# Nanobody design against SsrA-binding protein

Target, SsrA-binding protein: MAPKGSQRVVNKIVAENRKARFNYEIIDTYEAGLVLTGTEVKSLREGKANIAESYASDEGDEIWLINSHLPEYLQANRFNHEPRRRRKLLLNKREINRLRAGINRDGMTLVPLKVYFNEKGRAKLELALAKGKKLHDKRETEKERDWNRQKSRLLKGNSQ

Starting nanobody, numbered sequentially along the chain: QVKLEESGGGLVQAGGSLRLSCAASERSLFFPIMAWFRQAPGAEREFVAVIRLGGGKTYYADSVKGRFTISRDNAKVTVYLQMNNLKREDTAVYFCAVGLSQRLSTKPEDYDYWGQGTQVTVSS

Co-folded model of the target and the binder:
Amino acid sequence: MAPKGSQRVVNKIVAENRKARFNYEIIDTYEAGLVLTGTEVKSLREGKANIAESYASDEGDEIWLINSHLPEYLQANRFNHEPRRRRKLLLNKREINRLRAGINRDGMTLVPLKVYFNEKGRAKLELALAKGKKLHDKRETEKERDWNRQKSRLLKGNSQ
Amino acid sequence: QVKLEESGGGLVQAGGSLRLSCAASERSLFFPIMAWFRQAPGAEREFVAVIRLGGGKTYYADSVKGRFTISRDNAKVTVYLQMNNLKREDTAVYFCAVGLSQRLSTKPEDYDYWGQGTQVTVSS
């Protein structure tokens, strides 16, 4: 490792959706901001977020994170957030249009990959435009059908 | 290893009600959409209702609209179908289905996993 003073502040990961790549083929990824309440920011800094059962969807002209879980911030006096509140994502218009097209035309799903704090201390979400994995099972079925067809042709040629 | 178990089927008189439920035995996969389909003897499988996680967005076949209500538990992989004012034509095997796409769909090929079905029989 280099001498002291070469250290660079990097993203601080709070939560990961480690099973996302098991279920989905990742097509593209985006960095989105999150519109959070004060108690949600504090909860997120305690590192207890769960995004594994969440996704993002369009509504109107915005993209929303659905079913993410930020636990209540226990030191709050009166006001706390709903743990599974819908959370607006901050994306530019081109990104929103691309994501909406993926959902609506191509049957894709917006899957959160990780939530983190960037070098400026802002909460960010890595969001994937993704397609559900069925290709392995479909390809195995198609290979089996093609092989059976091929076998049948060979057996016909051998009948003498 | 996704296993879906339907329950709540049975024999009911016309005008009666039933509540179907379907649960995944393991939480290894996440499903944005969950749906019910049904199949009467000698008929093709037909769409009944679909629900999307979190937002409560739903879509119903015209034949059940206003009588059936689909709902789901946001914290579990569980979907319900409340069936009211049942008619003889509602007699069928009811199947639970789940999908990785977030698009609401009436087509069986858009669903990734299926249950074994539960029989609903409506007598006059």

Every structure and binding outcome here comes from computation, not from experiment.

## Round 1: L29Y, L100N, D112Y

Together, L29Y, L100N and D112Y are a large predicted loss for binding. In the parent, here the starting design, CDR1 residue L29 rests against the target's F22 and N23. CDR3 residue L100 packs against target Y24 and G132 and makes backbone hydrogen bonds to Y24 and T109, while binder D112 only grazes target K134. The variant cannot be placed reliably on the target. Trading both leucines for more polar residues may weaken the packing.

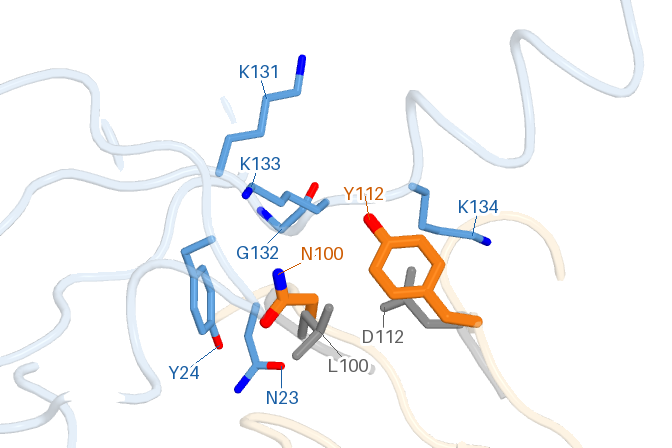
L100N and D112Y on the parent's pose near target N23, Y24, G132 and K134, with old side chains gray, new ones orange and target residues blue. Only one of the repeated predictions is pictured each time, with dashes for its possible hydrogen bonds; the description keeps to bonds found in a majority of the models.

## Round 2: G54D, G55L, Y111N

Flagging G54D, G55L and Y111N: probably far looser than the parent, by prediction. The two CDR2 glycines just brush target I66, and CDR3 residue Y111 has no lasting contact. No dependable pose emerges. Glycine allows backbone turns that other residues resist, so these positions may matter more for loop shape than for contact.

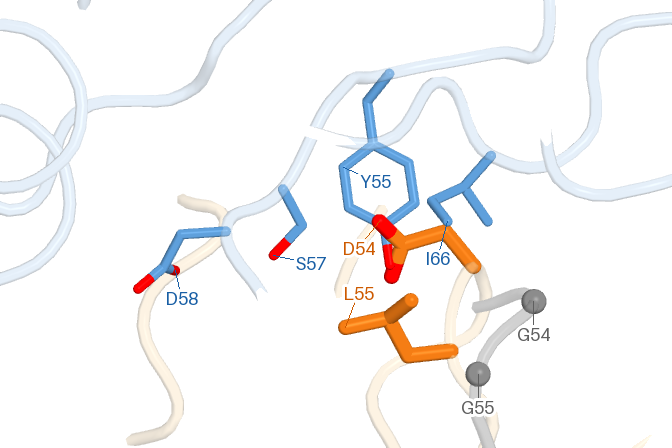
G54D and G55L overlaid on the parent's pose, beside target Y55, S57, D58 and I66.

## Round 3: G54V, Q102I, Y111G

The combination of G54V, Q102I and Y111G appears strongly detrimental to predicted binding. In CDR3, Q102 packs against target Y55, I103 and T109. It hydrogen-bonds to target S57 and the backbone of A56 and L110, and its own backbone bonds to T109. Isoleucine cannot supply the side-chain bonds, a plausible reason the variant has no credible pose, though the other swaps may contribute.

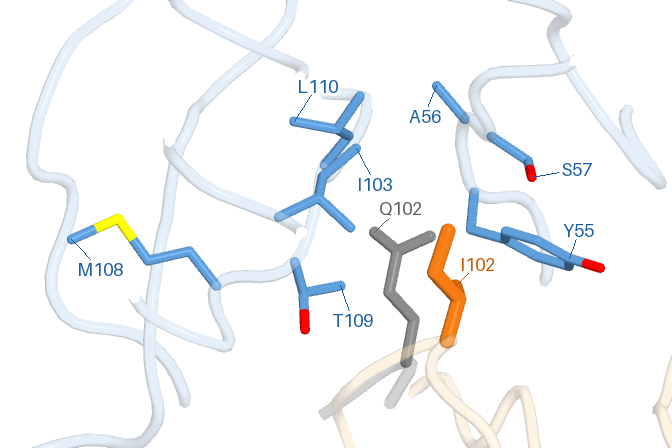
Q102I among target Y55, A56, S57, I103, T109 and L110.

## Round 4: L100T, R103L, D112N

The L100T, R103L, D112N variant's predicted affinity probably sinks far below the parent's. Threonine offers target Y24 less nonpolar surface than binder L100 does, and leucine cannot reproduce the hydrogen bond from binder R103 to the backbone of target N104. The pose is too uncertain to show which of these CDR3 swaps matters.

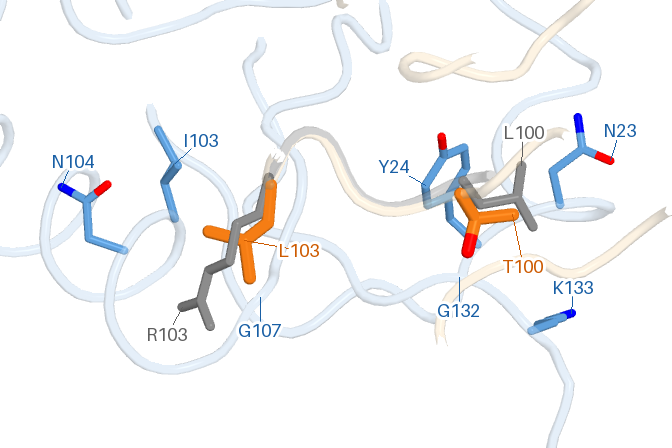
R103L and L100T on the parent's pose, with target Y24, I103, N104 and G132.

## Round 5: L53Q, G54L

Pairing L53Q with G54L is a large loss for modelled binding. In CDR2, L53 packs against target Y55 and N67 and makes a backbone hydrogen bond to Y55. Glutamine could keep that bond in principle, yet no trustworthy pose forms. Replacing the neighboring glycine may distort the loop that presents it.

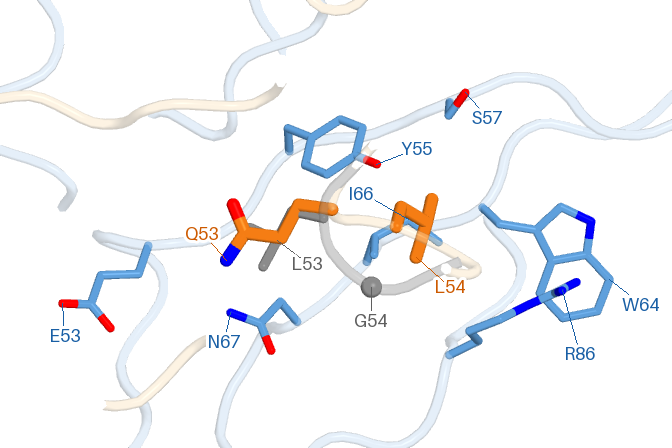
G54L and L53Q on the parent's pose, near target Y55, I66 and N67.

## Round 6: L29Y, L100N, D112L

Flagging L29Y, L100N and D112L: probably much looser than the parent in the model. This repeats round 1 with leucine at binder position 112, and the pose is again unresolved. Suspicion falls on the shared swaps, which alter the leucines facing target F22, N23 and Y24, although both variants also lose binder D112.

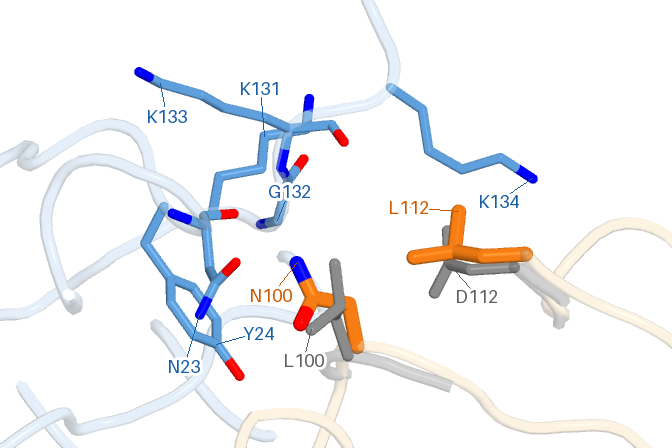
L100N and D112L on the parent's pose, beside target N23, Y24, G132 and K134.

## Round 7: R52S, Q102N, R103D

The set R52S, Q102N and R103D appears highly detrimental to computed binding. CDR2 residue R52 lies against target Y55 and hydrogen-bonds to S57, a reach serine lacks. Asparagine keeps the amide of binder Q102 but is one carbon shorter, and aspartate cannot donate R103's bond to the target backbone. With no reliable pose, any of these could be responsible.

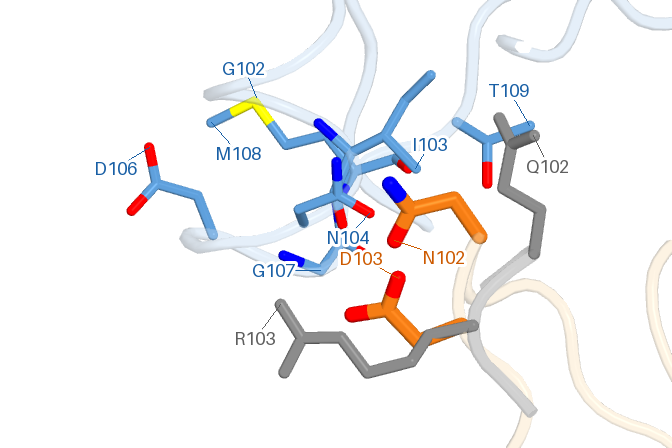
Q102N and R103D on the parent's pose, near target I103, N104, G107 and T109.

## Round 8: L29F, P32I

The L29F, P32I variant's predicted affinity probably rises above the parent's. In CDR1, P32 only skims target Y24 and T109, whereas I32 packs against target Y55. F29 gives up leucine's contacts with target F22 and N23 and finds no stable replacement. As the pose shifts, binder F30 leaves target Y55 and binder S101 loses its bond to the backbone of target G107.

A branched hydrocarbon against the tyrosine ring is the likelier source of the gain, but neither swap is tested alone. This variant becomes the parent.

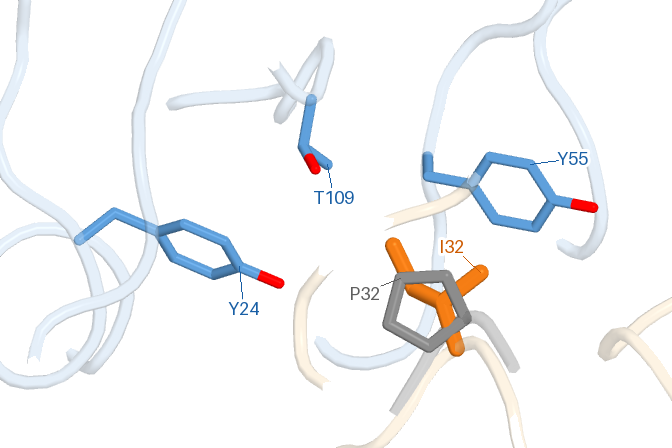
P32I with target Y24, Y55 and T109.

## Round 9: F29L, I32P, Q102M

Combining F29L, I32P and Q102M is a large predicted loss for binding. The two reversions undo the CDR1 changes, including I32's packing on target Y55, and leave the starting design with only Q102M. The starting design has a defined pose and this variant has none, which implicates the methionine. It has roughly glutamine's reach but no amide for the backbone of target A56 and L110, so filling the space seems insufficient.

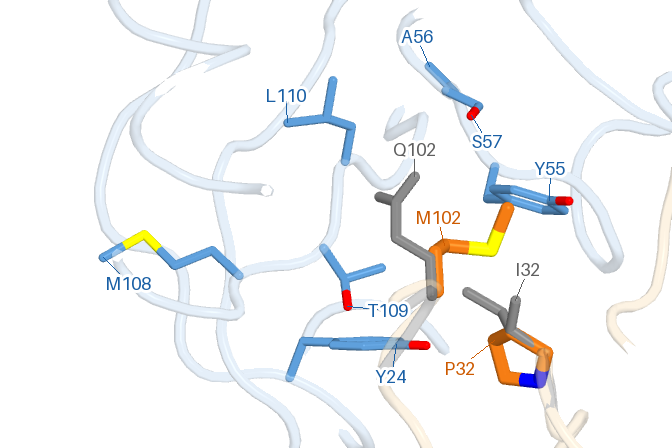
Q102M and I32P on the parent's pose, with target Y24, Y55, A56, T109 and L110.

## Round 10: L53A, L100I, Y113F

Flagging L53A, L100I and Y113F: probably tighter than the parent, by prediction. Binder A53 gives up leucine's packing on target Y55 and N67 but keeps the backbone bond to Y55. I100 retains the packing on target Y24 and G132 and the backbone bond to Y24, adds packing on N23, and loses the bond to T109. In CDR3, F113 settles against target L135, which tyrosine only grazes.

The pose shifts, bringing target N23 a backbone bond from binder S28 and packing from F29, while binder F30 leaves target S54. Better packing around N23 and L135 may explain the gain, though no swap can take sole credit. All three carry forward into the new parent.

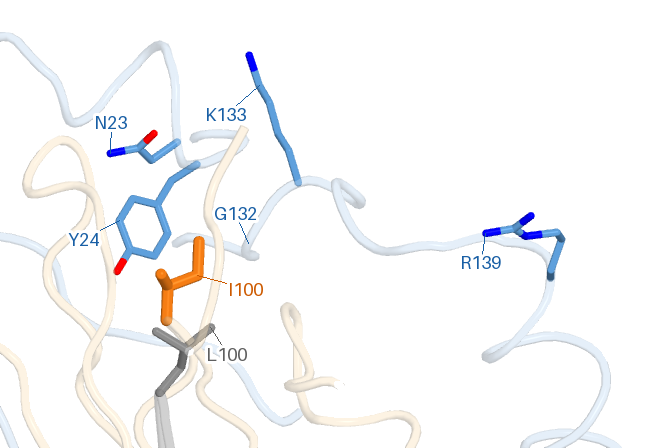
L100I beside target N23, Y24 and G132.

## Round 11: F30W, Y59F

The pair F30W and Y59F appears detrimental to predicted binding. In CDR1, W30 packs against target E53 just as phenylalanine does, and CDR2 position 59 has no persistent contact in either form. The pose moves, but the contacts do not explain the decline.

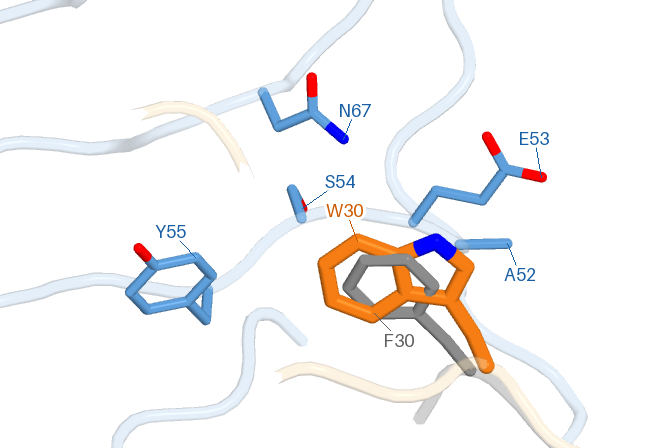
F30W near target A52, E53, S54 and Y55.

## Round 12: F30I, G54I, T58D

The F30I, G54I, T58D variant's modelled affinity probably falls far below the parent's. Isoleucine replaces both the ring lying on target E53 and the glycine that skims target Y55 and I66, while binder T58 has no stable contact to lose. No convincing pose results. A branched residue in the CDR2 glycine run is one suspect, and the missing ring is another.

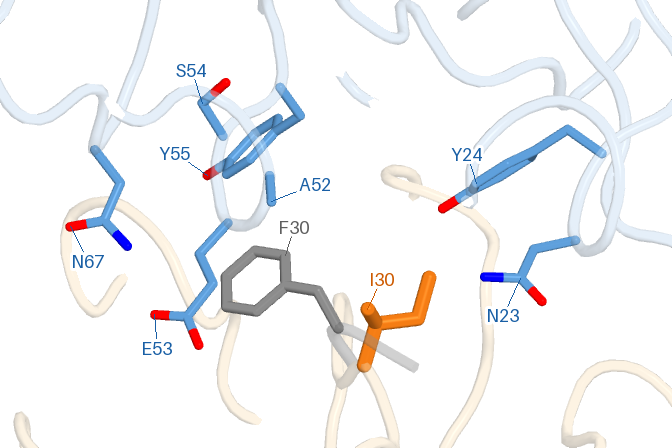
F30I on the parent's pose, near target E53, S54 and Y55.

## Round 13: F30R, L104I, F113I

Together, F30R, L104I and F113I are a large loss for predicted binding. Arginine might be expected to pair with target E53, but R30 instead lies against target N23 and L135. Binder I113 keeps only a light touch on L135, and CDR3 position 104 stays without a lasting contact.

In the shifted pose, binder F29 reaches target E53, A53 packs on target Y55, and R52 forms a salt bridge with target D58. However, R52 loses its packing and hydrogen bond with target Y55, and S28 loses its bond to target N23. The new contacts apparently do not compensate.

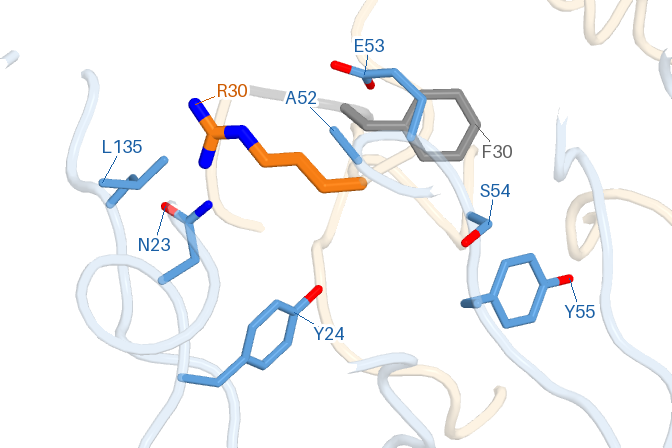
F30R with target N23, Y24, E53 and L135.

## Round 14: S28T, I100N

Flagging S28T and I100N: probably far looser than the parent, as computed. In CDR1, T28 loses serine's backbone bond to target N23 and merely brushes K19. N100 still lies against target Y24, but loses the packing on N23 and G132, and its backbone bond moves from Y24 to T109. Binder F29 also leaves target N23 as the pose shifts. Much of the contact gained in round 10 is undone, consistent with position 100 preferring a nonpolar side chain, although S28T may share the blame.

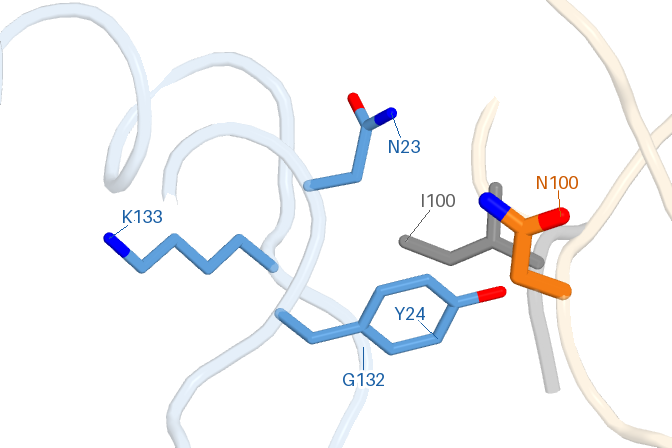
I100N beside target N23, Y24 and G132.

## Round 15: A53M, G54N

The pair A53M and G54N appears severely detrimental to modelled binding. Both enlarge CDR2 where the backbone of A53 bonds to target Y55, and no reliable pose survives. Since the starting design accommodates leucine at binder position 53, losing the glycine seems a likelier cause than bulk at 53 alone.

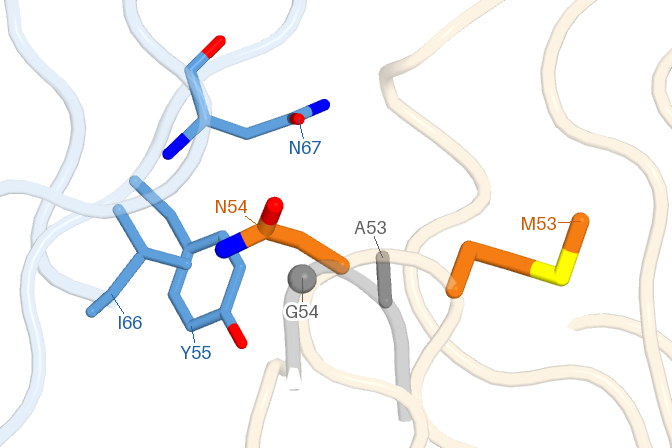
G54N and A53M on the parent's pose, near target Y55, I66 and N67.

## Round 16: F30D, L104I

The F30D, L104I variant's predicted affinity probably drops far below the parent's. Aspartate removes the ring that packs on target E53 and could place a negative charge beside that glutamate. The variant cannot be positioned with confidence. Round 13 retains a pose with L104I present, which points tentatively to F30D.

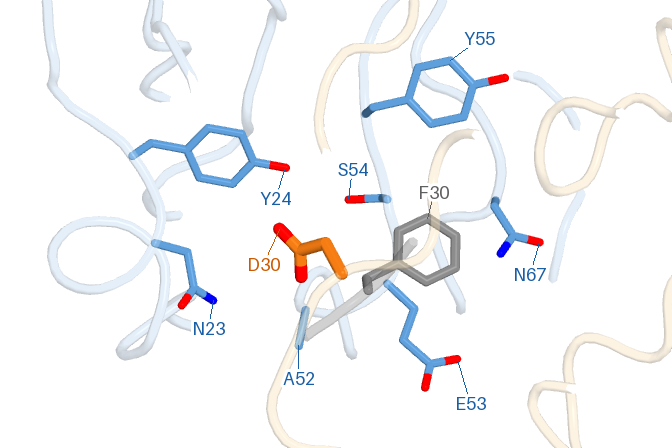
F30D on the parent's pose, near target E53, S54 and Y55.

## Round 17: Y59V, S105K

Pairing Y59V with S105K is a predicted loss for binding. Neither position, in CDR2 and CDR3 respectively, holds a contact before or after, so the effect seems indirect. The pose shifts: binder F29 gains packing on target Y24, and F30 and A53 on target Y55. Meanwhile binder R52 loses its hold on Y55 and I100 leaves target N23. As in round 13, a decline accompanies R52's departure from the tyrosine.

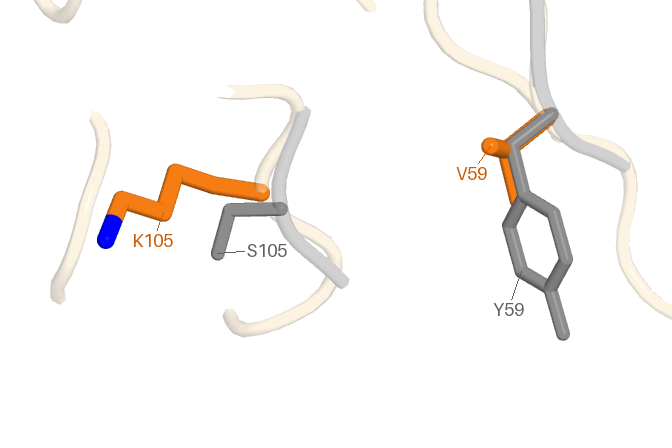
Y59V and S105K with the parent laid onto the new pose, and no target residue close enough to draw.

## Round 18: Q102F, L104F

Flagging Q102F and L104F: probably much looser than the parent in the prediction. Binder L104 has no regular contact, but Q102 sits among target Y55, I103 and T109, bonding to the backbone of A56 and L110. A phenyl ring cannot make those bonds and may crowd the site. No credible pose is found.

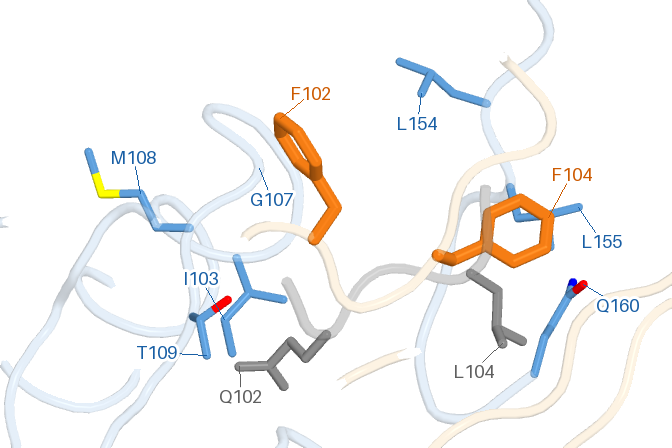
Q102F and L104F on the parent's pose, with target I103, M108, T109 and L154.

## The resulting design

The best design is the round 10 variant, carrying L29F, P32I, L53A, L100I and Y113F. Its predicted binding is far better than the starting design's, and its modelled interface is moderately confident.

Final nanobody: QVKLEESGGGLVQAGGSLRLSCAASERSFFFIIMAWFRQAPGAEREFVAVIRAGGGKTYYADSVKGRFTISRDNAKVTVYLQMNNLKREDTAVYFCAVGISQRLSTKPEDYDFWGQGTQVTVSS

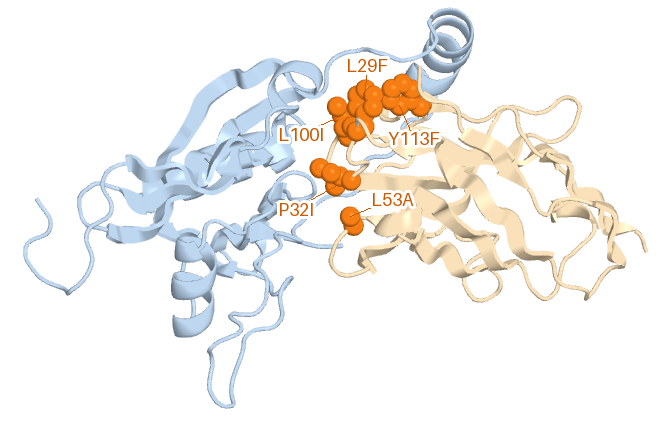
The final complex, with the target pale blue, the binder pale orange and side chains that differ from the start as orange spheres.

## What this target wants

The predictions favor glutamine at binder position 102, where it packs among target Y55, I103 and T109 and bonds to the strand backbone at A56 and L110. Variants with isoleucine, asparagine, methionine or phenylalanine there all lose a reliable pose, suggesting that both the amide and its reach matter.

Around target Y55, they favor a branched nonpolar residue at binder 32, arginine at 52 and a backbone hydrogen bond from 53, where alanine suffices. Along target N23, Y24 and G132, they favor an aliphatic residue at binder 100, isoleucine in the best design, supported by S28's backbone bond and F29's packing on N23. Binder F29 and F113 cover target L135, and F30 rests on target E53.

The predictions argue against replacing binder G54, despite its slight contact, against asparagine or threonine at 100, and against exchanging F30 for a larger, aliphatic or charged residue. Even swaps away from the contacts, as at binder 59 and 105, can shift the pose and lower predicted binding. Because the swaps come in groups, most of these preferences are inferred from recurring patterns, with Q102 the most directly supported.